Researcher: A binder has to pay for stripping water from a surface that mixes greasy, polar and charged groups. Here that surface is a patch of helices and loops on a bacterial carrier domain-containing protein, and the binder is a nanobody, numbered sequentially rather than by an antibody scheme.

The target is: MAELTAQQHEVAKLLVTTLCLEEVNPEEIVVDEPLFHEGLGLDSIDALELAVAVSNTYGFQLRSGDQQNKKIFSSLAALTDHIEKNRTV

The starting nanobody is: EVQLVESGGRLVRTGGSLRLSCAASGFTEEFDVMGWFRQAPGKEREVVAAINWQNGRLWHADSVKGRFTISRDNAKNTVYLQMNSLKPEDTAVYYCAALSLDDEDGELDIYWGQGTQVTVSS

Folding the sequences together gives this model.
Amino acid sequence: MAELTAQQHEVAKLLVTTLCLEEVNPEEIVVDEPLFHEGLGLDSIDALELAVAVSNTYGFQLRSGDQQNKKIFSSLAALTDHIEKNRTV
Amino acid sequence: EVQLVESGGRLVRTGGSLRLSCAASGFTEEFDVMGWFRQAPGKEREVVAAINWQNGRLWHADSVKGRFTISRDNAKNTVYLQMNSLKPEDTAVYYCAALSLDDEDGELDIYWGQGTQVTVSS
């Protein structure tokens, strides 16, 4: 059973709210499913909006050339793990 | 290394116009999006406009629709922000951003410029 953790649920709500995904229930996001294309269908403009929203919400900034940026947007699980390692709020 | 260089920010009067430029250099292959965000003193950053580099789709924030227009020059990896009907509330540092996303893996490379100051006076 792949129920969301509390942290994953918080990030899922941020995703849905930030990107105005009115048809998506945060609790129904499959935690390991790709966020882009066949998964949630997000595009690169969505990724930019999300990067800014994560920075505003959790008090850190994604930086270019940082090896820590790899695969953080691959899934809800990956994004949440990165946020929990880096958040200051 | 990829560098983003903004230019064009300056002081203008309310109702005036200004055009910002952002040129990407170093490595620019397969950018997926370029765009602009701004940060006013004491405020959070907000994305004001973006363009999907692959298909040309444009996006503008509601606060600037009808006043700002993003455009591009693919041959130069350059994006522009034409700003019309400027208001004091548009006063901010404007940053350019470029993003590359690996569709299958979700790998992200994001690059930020140093910012250019736009000040709109009464």

Modeller: Every structure and binding effect we discuss is computed, not measured. Each candidate is built from and compared with the incumbent, the best design so far.

Researcher: Will the target be bound less tightly after Asn52Ile in CDR2?

Modeller: No, about as tightly, by prediction. The start has no reliable pose, whereas here isoleucine rests against target Ile45. That hydrophobic contact brings no clear advantage, so Asn52 stays.

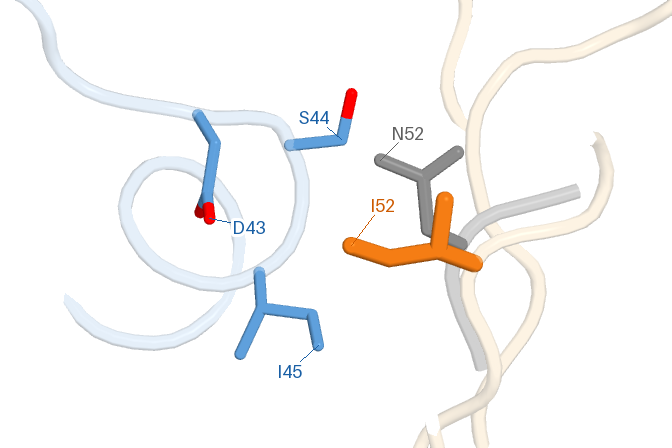
Asn52Ile beside target Asp43, Ser44 and Ile45, with the old side chain gray, the new orange and target residues blue. Here and below, any dashes link polar atoms that lie close in one sampled model; the text follows the consensus of the predictions, so the two can differ.

Researcher: Is the candidate with Asp32Ser in CDR1 and Ile110Phe in CDR3 predicted to bind better?

Modeller: Yes, predicted better, and it becomes the incumbent. A defined pose emerges, with Ser32 making a backbone hydrogen bond to target Ser44. Phe110 lies against target Ala51 and Leu62 and pairs backbones with target Gly65. An aromatic ring plausibly suits that nonpolar patch, though either edit could be responsible.

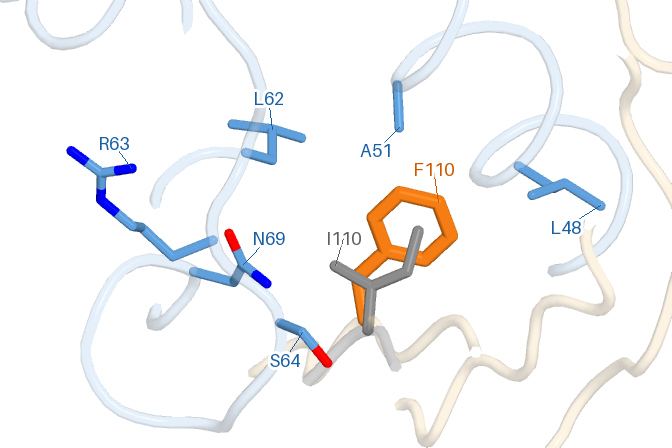
Ile110Phe among target Leu48, Ala51 and Leu62.

Researcher: Claim: Leu101Gly with Phe110Ser, both in CDR3, beats the incumbent. Agree or disagree?

Modeller: Disagree; predicted binding is far worse, with no dependable pose. Glycine removes the side chain touching target Phe36 and His37, and serine removes the ring against target Ala51 and Leu62. Lost hydrophobic burial is the likely cost.

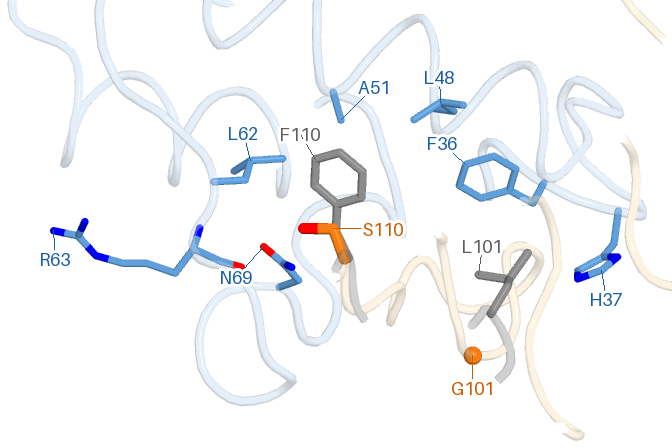
Phe110Ser and Leu101Gly laid onto the earlier design's pose, near target Phe36, His37, Ala51 and Leu62.

Researcher: Will binding weaken after Val33Asn in CDR1 and Phe110Thr?

Modeller: Yes, the predicted loss is large, and the pose becomes uncertain. In the incumbent, Val33 contacts target Ser44 and Ile45 while Phe110 covers its nonpolar patch. Both replacements are more polar and probably fit those surfaces poorly.

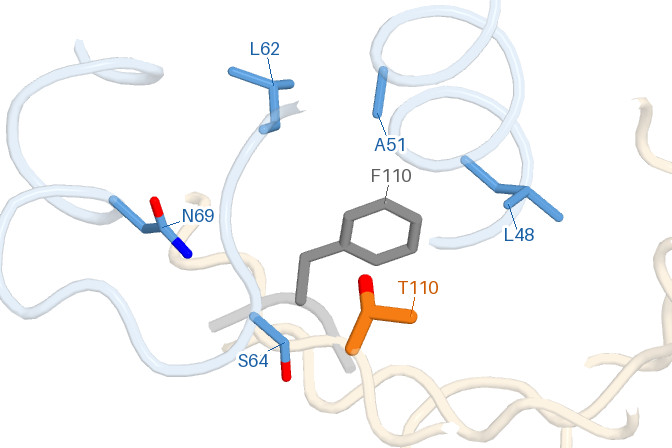
Phe110Thr near target Leu48, Ala51 and Leu62.

Researcher: Is Ser32Gln with Leu99Tyr in CDR3 predicted to be the better binder?

Modeller: No, predicted worse. Ser32 bonds to target Ser44, and Leu99 nestles against target Ala47 and Leu48. Larger side chains may crowd this helix, but the candidate has no trustworthy pose to confirm that.

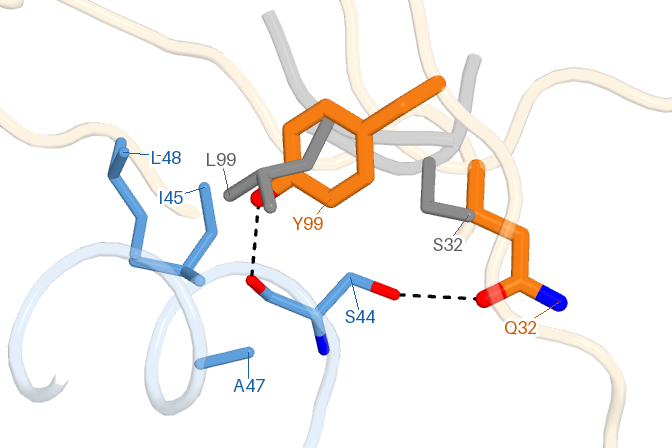
Leu99Tyr and Ser32Gln beside target Ser44, Ile45, Ala47 and Leu48.

Researcher: Claim: Leu108Trp with Phe110Leu, both in CDR3, improves binding. Agree?

Modeller: Disagree; it is modelled as worse and cannot be placed confidently. Leu108 fits against target Ala47 and Phe73, where tryptophan may be too bulky. Leucine at 110 remains greasy but lacks the flat ring that meets target Ala51 and Leu62. Either could matter.

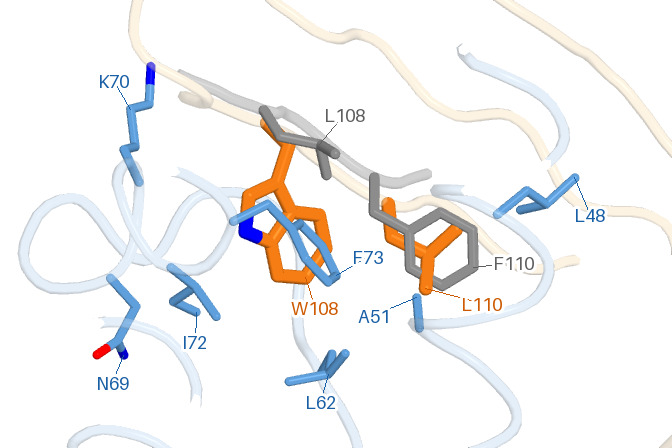
Leu108Trp and Phe110Leu near target Ala51, Leu62, Lys70 and Phe73.

Researcher: Will the target be held less tightly after Leu101Ile and Asp105Thr in CDR3?

Modeller: No, predicted binding is about equal, so the incumbent stands. Isoleucine keeps leucine's contacts with target Phe36 and His37 and adds target Ser44, suggesting a similar hydrophobe can serve. Neither residue at binder position 105 touches the target consistently.

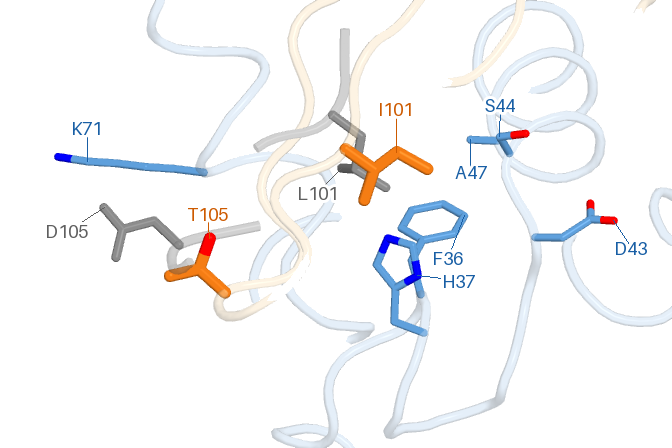
Leu101Ile and Asp105Thr with target Phe36, His37, Ser44 and Lys71.

Researcher: Is Val33Ala with Leu99Asn expected to bind better?

Modeller: Yes, predicted better, and both edits carry forward. Ala33 keeps target Ser44 and Ile45 and gains target Leu48. Asn99 gives up target Ala47, retains target Leu48 and hydrogen-bonds to the backbone of target Ser44. Binder Val47 loses its contact with that leucine. A closer fit and a well-placed amide may both help.

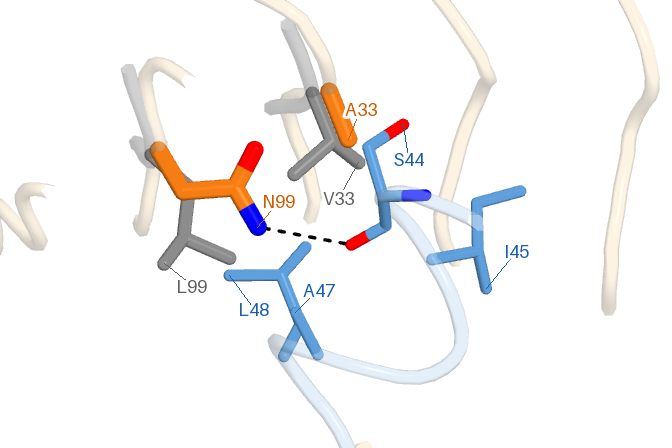
Leu99Asn and Val33Ala beside target Ser44, Ile45, Ala47 and Leu48.

Researcher: Claim: Asn52Asp with Asp109Glu in CDR3 outperforms the incumbent. Agree or disagree?

Modeller: Disagree; it is computed to be about equal, and neither edit is kept. Asn52 touches target Ile45, whereas Asp52 puts a negative charge near target Asp43, and binder Ala33 also loses target Ile45. Glu109 preserves aspartate's packing and salt bridge with target Lys70. The possible repulsion carries no evident net penalty.

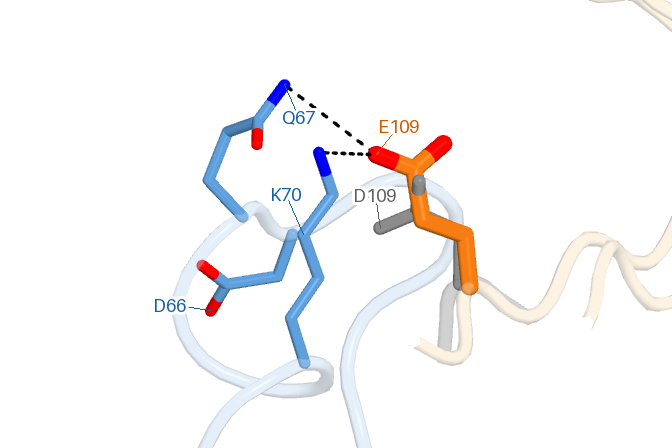
Asp109Glu near target Asp66, Gln67 and Lys70.

Researcher: Will binding loosen after Asn99Pro and Leu101Ile?

Modeller: Yes, greatly in the prediction, leaving no convincing pose. Leu101 contacts target Phe36 and His37, and isoleucine is tolerated there in an earlier candidate, so suspicion falls on proline. It lacks the amide that bonds to target Ser44 and may distort CDR3.

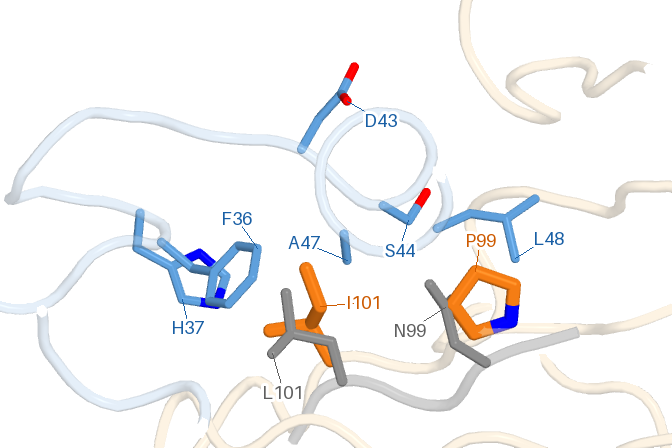
Leu101Ile and Asn99Pro with target Phe36, His37, Ser44 and Leu48.

Researcher: Is Gly106Ser with Leu108Val, both in CDR3, predicted to be better?

Modeller: Yes, predicted better, making it the incumbent. Gly106 only grazes target Lys70, while Ser106 settles against target Ser74. Val108 drops leucine's contact with target Ala47 but keeps target Phe36 and Phe73 and the backbone bond to target Lys70. Binder Leu101 gains target Ser44, and binder Trp112 gains target Ala51, so the loop may seat better overall.

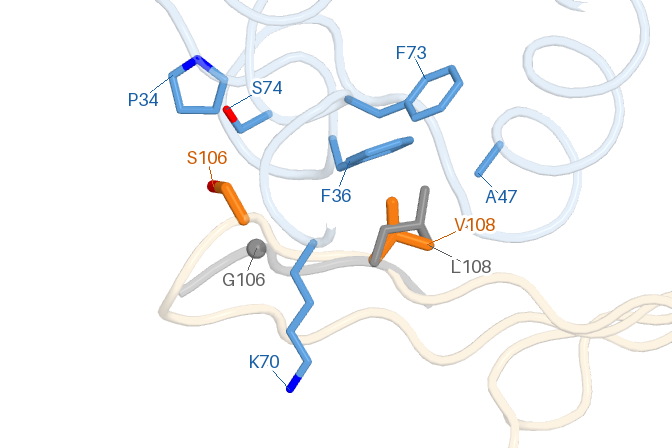
Leu108Val and Gly106Ser among target Phe36, Lys70, Phe73 and Ser74.

Researcher: Claim: Leu101Asp with Asp103His, both in CDR3, makes a better binder. Agree?

Modeller: Disagree; it is predicted to bind far worse. Leu101 lies against target Phe36 and Ser44, but aspartate merely brushes the serine. His103 still touches target His37 without Asp103's hydrogen bond. Other contacts shift, with binder Val108 losing target Phe73. Placing charge beside an aromatic surface is a plausible cause.

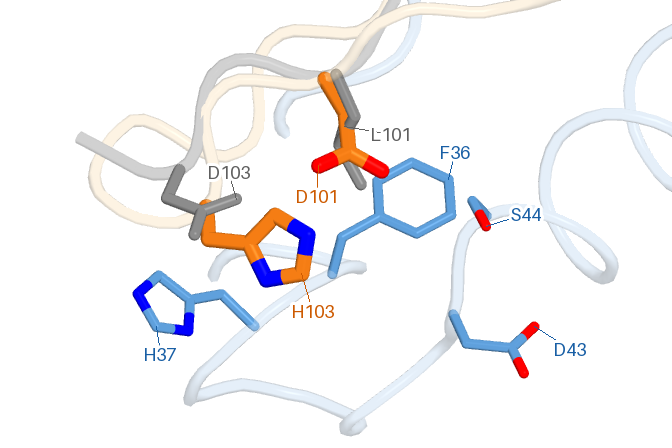
Leu101Asp and Asp103His near target Phe36, His37, Asp43 and Ser44.

Researcher: Will the target be bound less tightly after Met34Leu in CDR1 and Asn99Ile?

Modeller: Yes, less tightly as modelled. Met34 scarcely reaches target Leu48, and Leu34 makes no stable contact. Ile99 touches target Ser44 and Leu48 but cannot supply asparagine's hydrogen bond, and contacts rearrange elsewhere. Packing alone seems a poor substitute, although the edit at 34 could act indirectly.

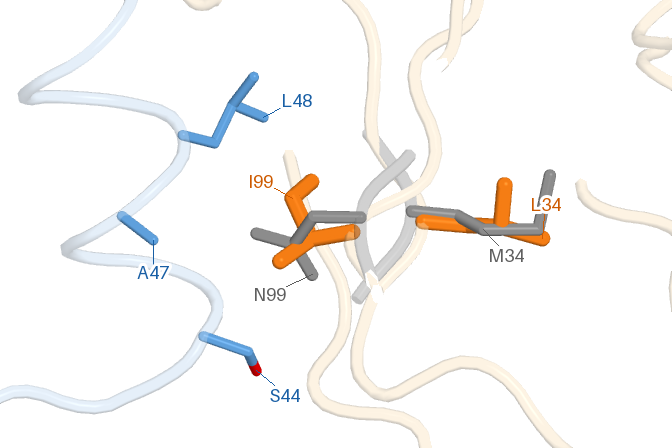
Asn99Ile and Met34Leu beside target Ser44, Ala47 and Leu48.

Researcher: Is Asp109Leu alone predicted to give the better binder?

Modeller: Yes, predicted better, and it is kept. Leucine gives up the salt bridge with target Lys70 yet still lies against that residue and adds target Gln67. The gain comes despite binder Asp103 losing its hydrogen bond to target His37 and binder Trp112 leaving target Ala51. Exposed salt bridges often barely repay their desolvation, so covering the carbon stretches of lysine and glutamine may be worth more.

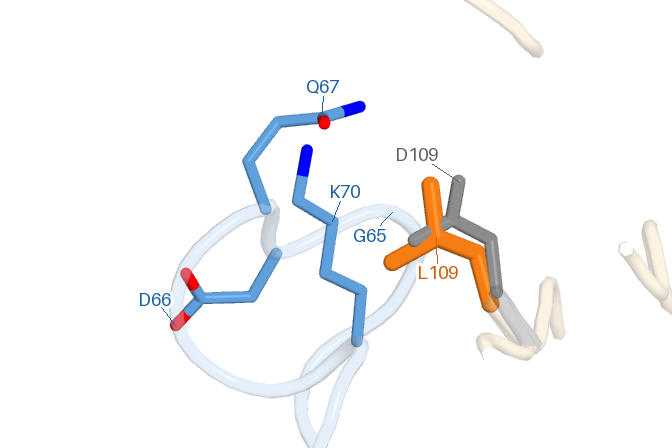
Asp109Leu near target Gly65, Asp66, Gln67 and Lys70.

Researcher: Claim: Ser32Ile with Ser106Thr beats the incumbent. Agree or disagree?

Modeller: Disagree; modelled binding is far worse. Ile32 keeps the backbone bond to target Ser44 and adds packing there, but Thr106 nearly loses serine's contact with target Ser74. Binder Leu101 leaves target Phe36 and Ser44, and binder Asp103 leaves target His37. The added branches may push CDR3 out of place.

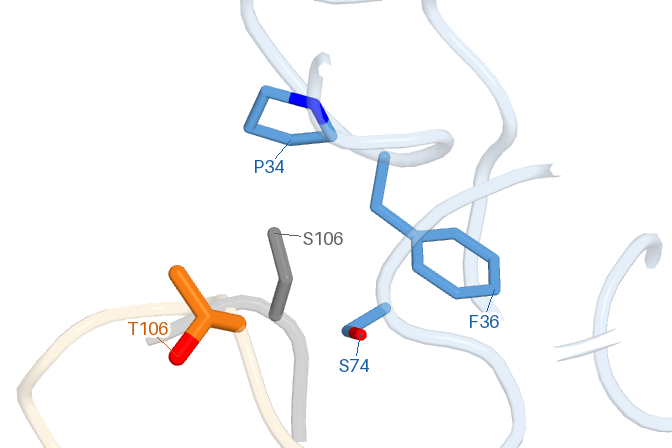
Ser106Thr beside target Pro34, Phe36 and Ser74.

Researcher: Will binding weaken after Arg57Tyr in CDR2 and Asp103Tyr?

Modeller: No, it is expected to stay about level, and the incumbent remains. Position 57 trades a salt bridge with target Asp43 for contact with target Ile45. Tyr103 keeps target His37 and adds target Phe36. Further contacts appear, including a salt bridge from binder Glu107 to target Lys70, but the gains may only offset the loss.

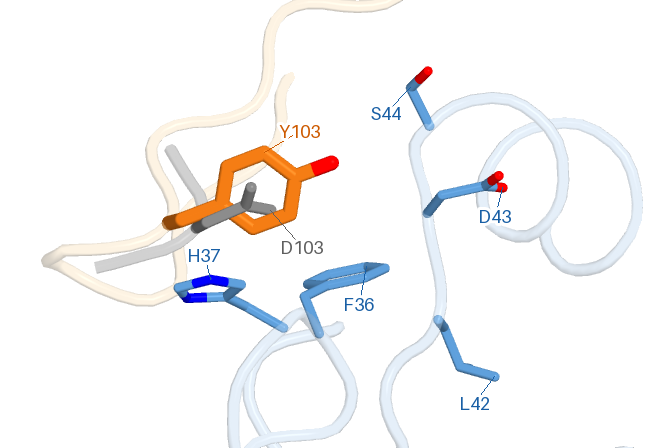
Asp103Tyr near target Phe36, His37 and Leu42.

Researcher: Is Ala50Tyr in CDR2 with Val108Tyr predicted to bind better?

Modeller: No, predicted far worse. Tyr50 keeps alanine's contact with target Ile45 and hydrogen-bonds to target Glu49, but binder Trp59 loses both partners. Tyr108 still meets target Phe36 and Phe73, yet the backbone bond to target Lys70 disappears. The large rings probably displace useful interactions.

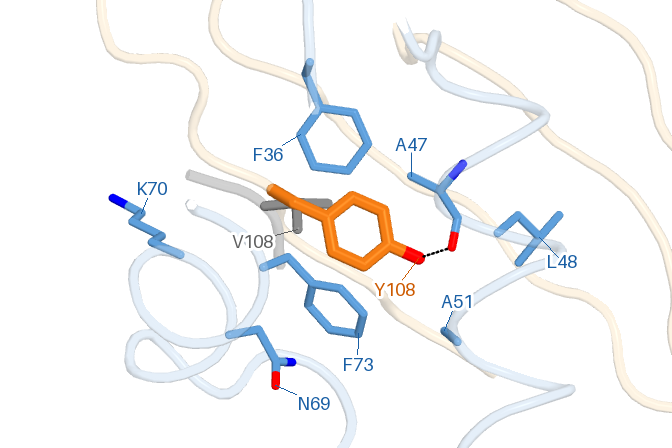
Val108Tyr among target Phe36, Ala47, Lys70 and Phe73.

Researcher: Claim: Ile51Val with Arg57Leu, both in CDR2, improves binding. Agree?

Modeller: Disagree; the prediction is about equal, and neither edit is adopted. Either residue at 51 only skims target Ile45. Leu57 does likewise, forfeiting arginine's salt bridge with target Asp43, which suggests that bridge contributes little.

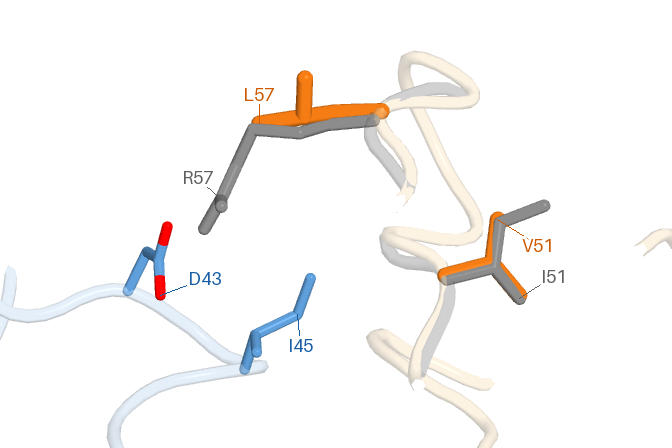
Arg57Leu and Ile51Val beside target Asp43 and Ile45.

Researcher: Which design comes out best overall?

Modeller: The one carrying Asp32Ser, Val33Ala, Leu99Asn, Gly106Ser, Leu108Val, Asp109Leu and Ile110Phe. It is predicted to bind far better than the start, with a confidently modelled interface.

Its sequence is: EVQLVESGGRLVRTGGSLRLSCAASGFTEEFSAMGWFRQAPGKEREVVAAINWQNGRLWHADSVKGRFTISRDNAKNTVYLQMNSLKPEDTAVYYCAANSLDDEDSEVLFYWGQGTQVTVSS

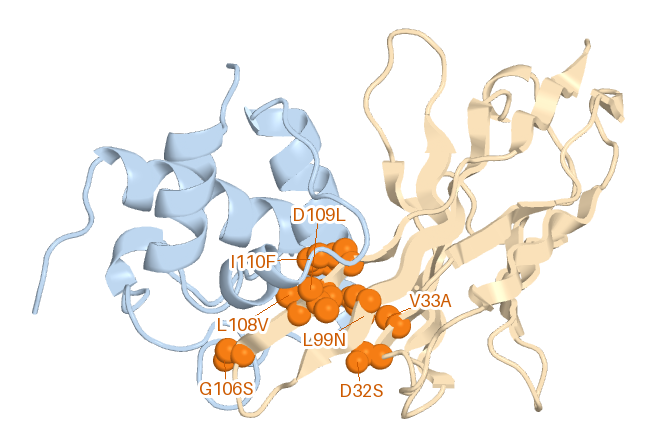
The whole final complex, with the target pale blue, the binder pale orange and side chains that differ from the start as orange spheres.

Researcher: What does this target want from a binder?

Modeller: The predictions favor a CDR3 that combines hydrophobic packing with backbone hydrogen bonds. Phenylalanine at 110 covers target Ala47, Leu48, Ala51, Leu62 and Phe73, while compact valine at 108 meets target Phe36 and Phe73. Their backbones pair with target Gly65 and Lys70, respectively. Position 101 suits leucine or isoleucine beside target Phe36, and 109 prefers leucine to aspartate. That last gain is the only one isolated by a single edit; the other preferences are inferred from pairs.

Around target Ser44, they favor small residues at binder positions 32 and 33, with asparagine at 99 bonding to the target's backbone. Serine suits binder position 106 beside target Ser74, while binder positions 52, 57 and 105 appear more forgiving.

They disfavor small polar replacements at 110, glycine or aspartate at 101, proline at 99, and added bulk at 32, 50, 99, 106 or 108. Preserving the close fit appears to matter more here than keeping every salt bridge.